# Design review: a minibinder against an Anaerolineae virulence factor

The target, a virulence factor from an Anaerolineae bacterium, or possibly one domain of it: MTTVKIMYWQDIPCTVRAEAGRRQRVSRPLPDIFMAVIDAIAMKQGLTGSDEYQNQFHWGEAEERSGSPEEAADAVVAEVVANYPKSWLVERSKQAGAAIDESAAE

The starting binder, 86 residues long: SEEVLREVARRYEKAARGAEDPLELMALYQEVLRKHPQLIEEIFRVVDATVERVAQEAKAAGDENLYNILMFFLRVIRRLIEMYRQ

Structure prediction before any mutation:
């Protein structure tokens, strides 16, 4: 069994980690738009020089998955992308008063 | 302040080579900046250069997990310094 966690900044996912024991660890980035939205919101909110930006990164709850760490991480990345489509990310940034470059979302 | 920067470089070399969670690297960054707030630009430069070098060594060695951890951390501190400069 593989343990998988999603890291969030506020309510926005940003990276995935899967592990099966100490030597079977995989880190998978999400598509660049996730961090682009986080960056845009952080910039608009003026979280400069602050623990407030860094302290909002946190691991979500661990989930157990079958398969290798690679397979489990890839599955969770796909689920995150499906649950947080580009339209959600664009809307989330607009609600925060930030704009993102839609070409970076591609 | 050269002595401080050499110690920061040494700490980040060790921390980066053994990194398992980017949050630990971030916590160390917060600690270092709290101790030397007047050196934020110099500390950024030293940490960025040190961690980037270790990340590229990890990539060349095929250690994708370590590479991804370090590049995520670098993305965060590069954003922080941009926000500071505004």

The site spans both strands and helices of the target. The strands present hydrophobic Met7, Phe57 and Trp59, along with polar Thr15, Arg17, Arg25 and Ser27. The helices supply Met35, Met43 and Tyr53, together with Asp39, Asp51, Gln54 and Asn55. The binder meets this surface with helix 2, the loop leading into it, and helix 4.

The structures and binding effects described here are computed predictions, and none has been measured. Each variant is built from and compared with the parent sequence, the best design up to that point.

## The aromatic patch and its borders

E20I/L80R is predicted to leave binding essentially unchanged, and the parent sequence stays. Binder Ile20 keeps the backbone hydrogen bond to target Arg17 but loses the salt bridge to Arg25. Binder Arg80 gives up leucine's contact with target Tyr53 for a salt bridge to Asp51 and a hydrogen bond to Gln54. The gains and losses may cancel.

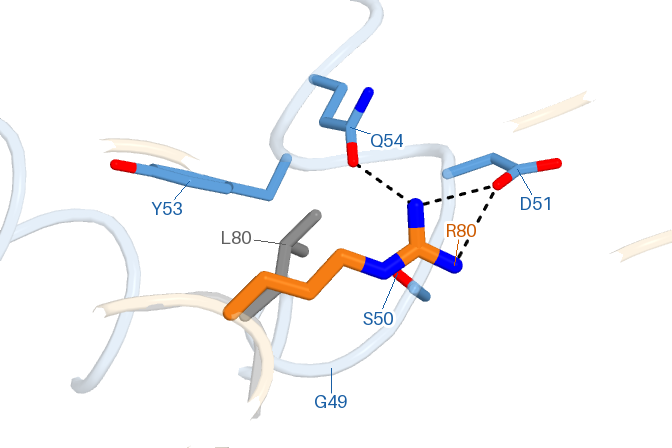
L80R beside target Asp51, Tyr53 and Gln54, with the old side chain gray, the new one orange and target residues blue. Only one of the repeated predictions is pictured each time, with dashes for its possible hydrogen bonds; a bond that most other predictions lack is treated as absent in the text.

Computed scoring places E64D/V76E far below the parent sequence. Binder Glu64 only grazes target Arg28, whereas Val76 rests against target Tyr53 and Phe57. The variant cannot be placed reliably, so its contacts are unknown. Burying a carboxylate against aromatic rings is the likelier problem, though the edits are not separated.

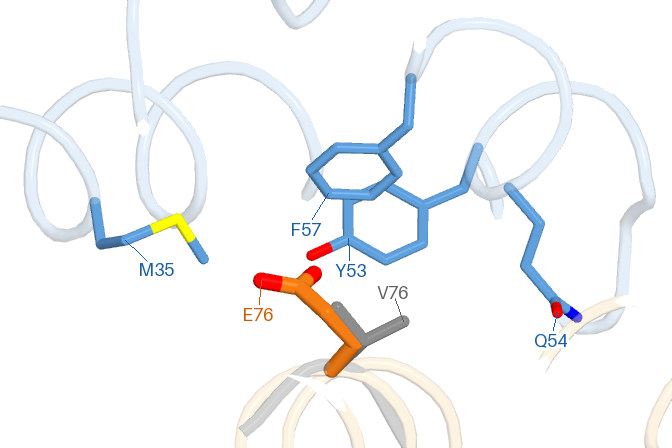
V76E, with the variant laid onto the earlier design's pose, near target Met35, Tyr53, Gln54 and Phe57.

P22S/L23F: a much worse predicted binder. At the start of binder helix 2, Pro22 brushes target Met7 and Trp59, and Leu23 sits against target Met7 and Phe57. Again no dependable complex emerges. Phenylalanine may be too bulky here, or losing proline may loosen the start of the helix.

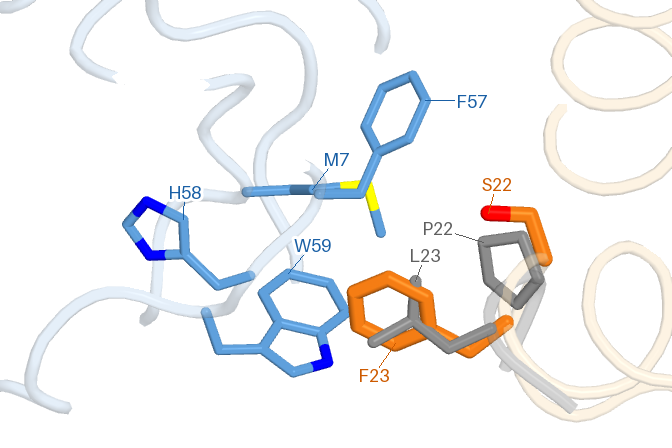
P22S/L23F with target Met7, Phe57, His58 and Trp59.

## The strand face

The N65D/F72L change seems to improve predicted binding, and this variant becomes the parent sequence. Binder Asp65 keeps asparagine's hydrogen bonds to target Ser27 and adds a salt bridge to Arg25, which binder Glu20 gives up. Binder Leu72 still touches target Met7 and Thr15, but leaves Cys14 and Phe57 for Met35. Binder Arg75 also gains a salt bridge to target Asp32. Either the new charge or an easier fit for leucine could account for the gain.

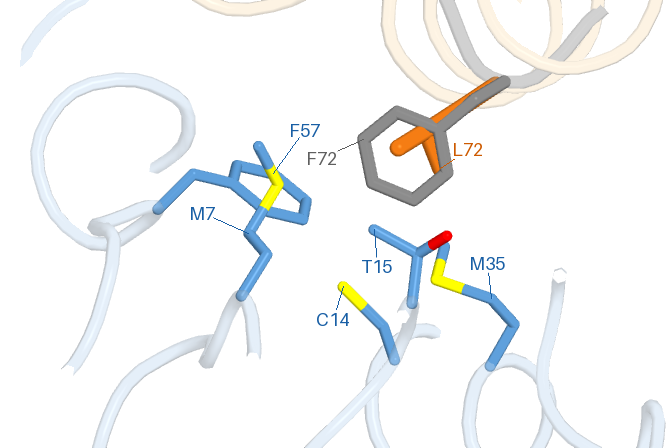
F72L among target Met7, Cys14, Thr15, Met35 and Phe57.

E20Q leaves modelled binding about where it is and is not kept. Binder Gln20 makes the same backbone hydrogen bond to target Arg17 and the same contact with Arg25, although binder Asp21 loses its salt bridge to that Arg17. The charge at position 20 appears dispensable.

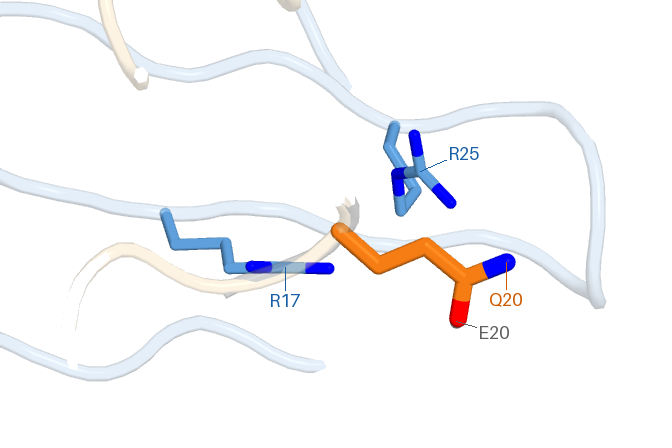
E20Q beside target Arg17 and Arg25.

Prediction puts M26A/I69Y far below the parent sequence. Binder Met26 lies against target Phe57, while the short Ala26 only skims Gln54. Binder Ile69 has marginal contact with target Arg25 and Ser27, and Tyr69 finds no lasting partner. Binder residues 20, 21 and 23 also shed contacts. Uncovering target Phe57 is a plausible cost, but the bulky tyrosine may contribute.

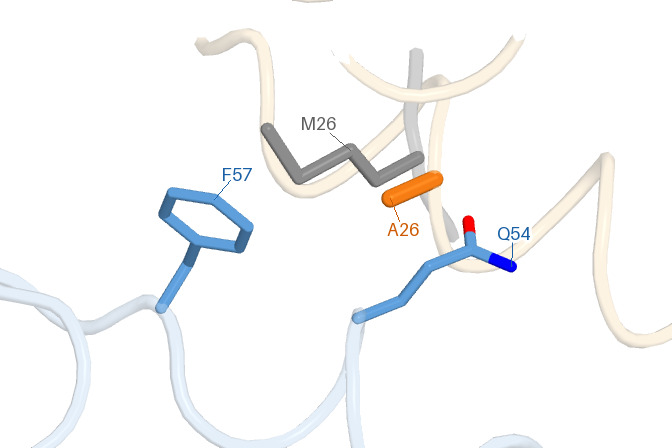
M26A with target Gln54 and Phe57.

## The helical face

M83W: a better predicted binder, and the new parent sequence. Near the end of binder helix 4, Met83 touches target Ala42, Met43, Leu47 and Tyr53. Tryptophan keeps Met43 and Tyr53 and exchanges the others for Asp39 and Thr48. Its broad, rigid ring probably covers this surface better, enough to outweigh losses elsewhere, such as binder Leu23's contact with target Trp59.

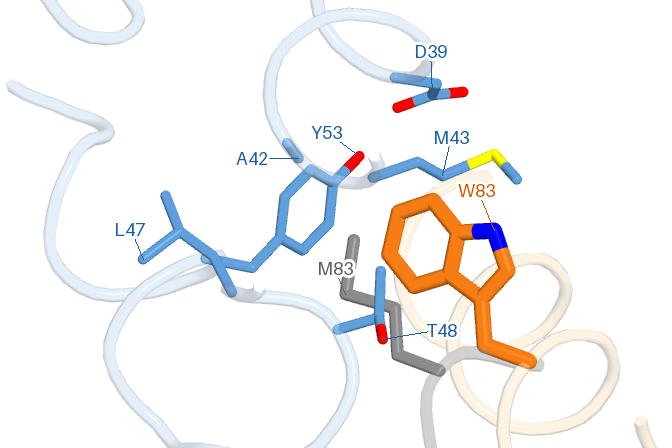
M83W among target Asp39, Ala42, Met43, Leu47, Thr48 and Tyr53.

The Q30R change seems to do nothing for predicted binding and is dropped. In binder helix 2, Gln30 hydrogen-bonds to target Asn55 and the backbone of Asp51. Arginine loses those bonds but stays against Asp51 and Gln54. The bonds may be worth little, or a positive charge near the aspartate may compensate.

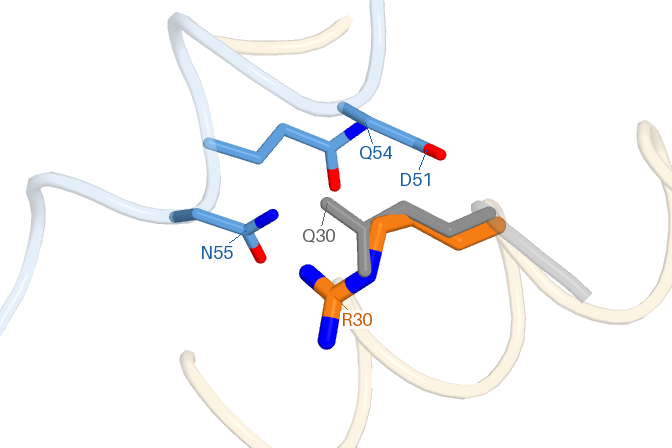
Q30R beside target Asp51, Gln54 and Asn55.

## The two ends of the interface

D21W/L23V is predicted to weaken binding greatly. In the binder loop, Trp21 still touches target Trp59 but lacks aspartate's hydrogen bond to it. The shorter Val23 loses leucine's hold on target Met7 and Phe57. Either loss could matter, and new salt bridges to target Arg25 and Arg28 do not rescue the variant.

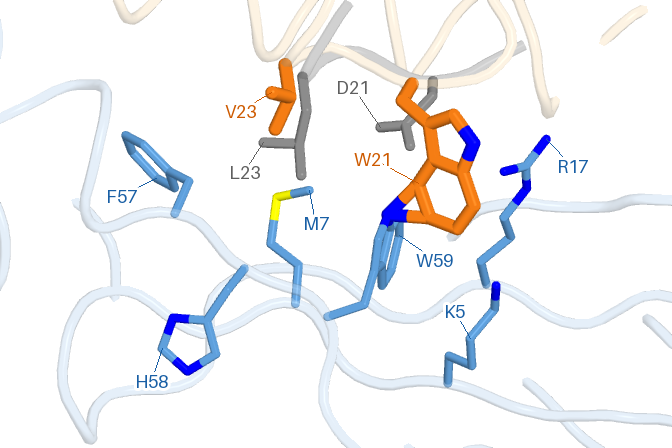
D21W/L23V with target Met7, Arg17, Phe57 and Trp59.

Computed scoring ranks R79N/W83L below the parent sequence. Binder Asn79 trades arginine's salt bridge to target Asp39 for a hydrogen bond to Tyr53. Binder Leu83 touches target Ala42, Met43 and Tyr53, much like the earlier methionine, and no longer reaches Asp39 or Thr48. The lost charge pair and the smaller side chain may each cost something.

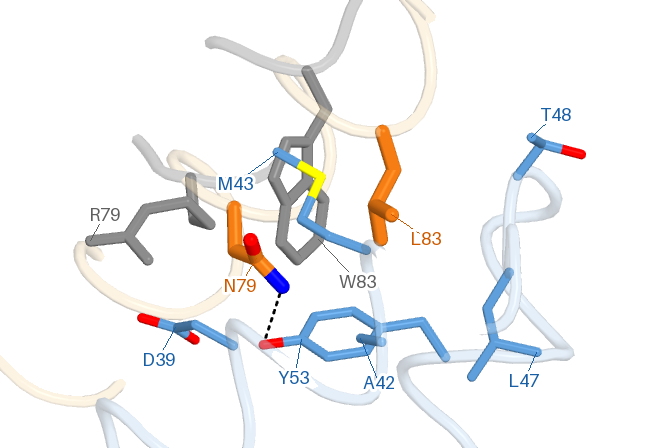
R79N/W83L near target Asp39, Ala42, Met43, Thr48 and Tyr53.

N68Y/R79Y: a far worse binder in the model. Binder Tyr68 hydrogen-bonds to target Thr15, replacing asparagine's bond to the backbone of Ser27. Binder Tyr79 loses the salt bridge to target Asp39, bonds to its backbone and spreads over Thr48 and Tyr53. Meanwhile binder Trp83 loses contact with target Asp39 and Tyr53, which suggests that rings one helical turn apart compete for space. The edit at 68 may share the blame.

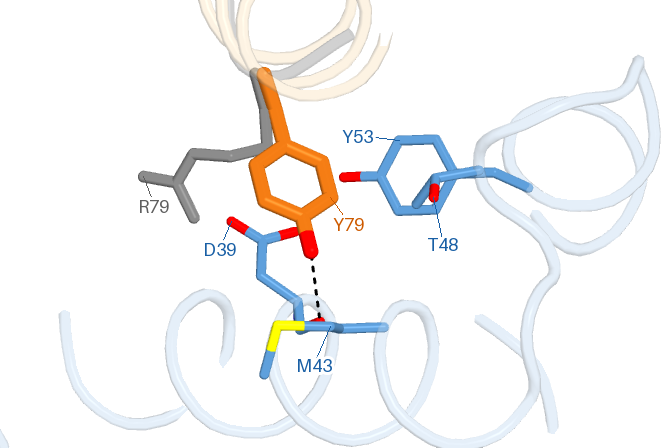
R79Y with target Asp39, Met43, Thr48 and Tyr53.

## The binder loop and the contacts along the strands

The D21Y/Y29H change seems to hurt predicted binding badly. Binder Tyr21 loses the hydrogen bond and contact with target Trp59 and only brushes Arg17. Binder Tyr29 hardly reaches target Gln54, and His29 has no stable contact. Binder Leu23, Met26 and Gln30 all lose interactions too, so either edit may unsettle the seating of helix 2.

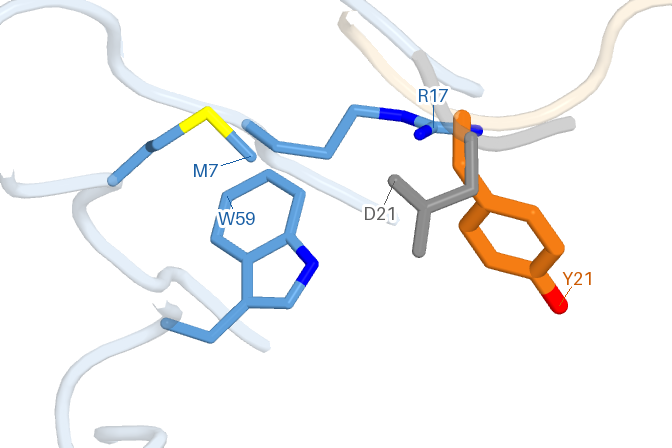
D21Y near target Met7, Arg17 and Trp59.

L23I weakens predicted binding. Binder Ile23 keeps target Met7 and Phe57 and even adds His58, so the contacts do not explain the decline. Branching close to the backbone may suit this helical position poorly, which would also fit the variant carrying Val23.

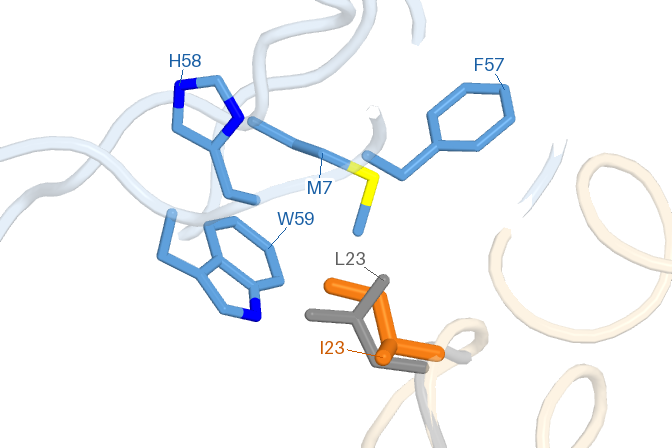
L23I among target Met7, Phe57, His58 and Trp59.

Prediction places E20P level with the parent sequence, which is retained. Proline has no backbone NH, and the binder's hydrogen bond from this position to target Arg17 disappears. Binder Asp65 pairs with that arginine instead, while binder Pro22 and Leu23 reach target Trp59, perhaps making up the difference.

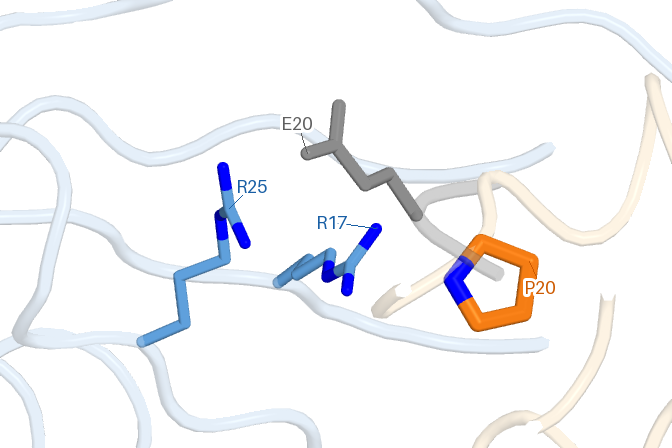
E20P with target Arg17 and Arg25.

E20Q/M26F: no real change in expected binding, and neither edit is kept. Binder Gln20 preserves the backbone bond to target Arg17, and binder Phe26 meets target Phe57 as methionine does. Position 26 appears to accept either large hydrophobic side chain.

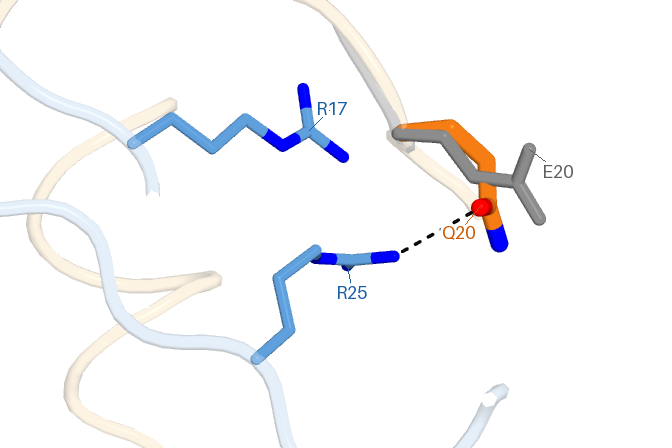
E20Q near target Arg17 and Arg25.

The E20L/L72I change seems to hurt predicted binding. Binder Leu20 keeps the backbone bond to target Arg17, and binder Ile72 touches target Thr15 as leucine does, so the contacts offer no explanation. The tolerance of position 20 casts suspicion on isoleucine's shape at 72, but that edit is not tested alone.

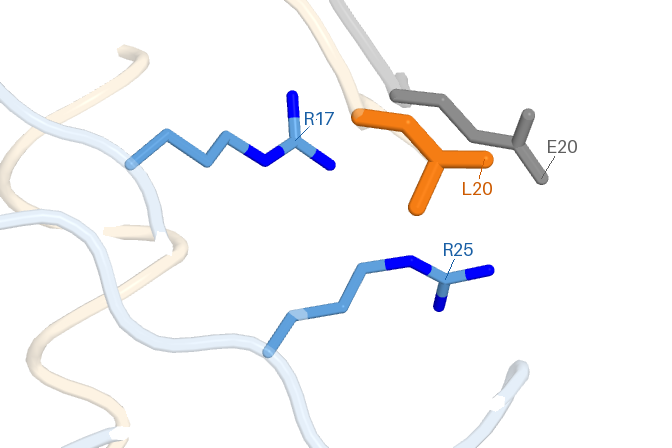
E20L beside target Arg17 and Arg25.

## The whole interface

The best design carries N65D/F72L/M83W. It is predicted to bind far better than the starting binder, with a confidently modelled interface.

Its sequence: SEEVLREVARRYEKAARGAEDPLELMALYQEVLRKHPQLIEEIFRVVDATVERVAQEAKAAGDEDLYNILMLFLRVIRRLIEWYRQ

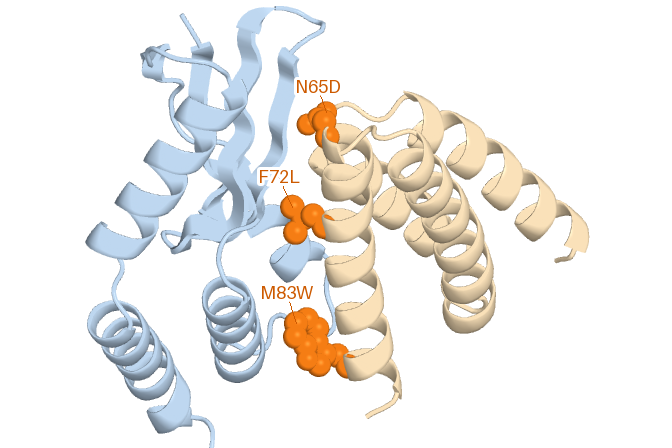
The final complex, with the target pale blue, the binder pale orange and side chains that differ from the start as orange spheres.

The predictions favor hydrophobic cover for target Met7, Phe57 and Tyr53. On the binder, that means leucine at 23, methionine or phenylalanine at 26, and valine at 76. Tryptophan at 83, against target Met43 and Tyr53, is the only gain traced to a single edit. Binder Asp65 and Leu72 are favored as a pair along the strands.

Around these, the favored designs keep binder Asp21 bonded to target Trp59, binder Asn68 to target Ser27, and binder Arg75 and Arg79 to target Asp39, though none is tested alone. Binder positions 20 and 30, and possibly 80, tolerate change without benefit.

The predictions argue against isoleucine at binder position 23. On the less direct evidence of paired edits, they also discourage valine or phenylalanine at 23, alanine at 26, isoleucine at 72, a negative charge at 76, and large aromatic rings at 21, 68, 69 and 79.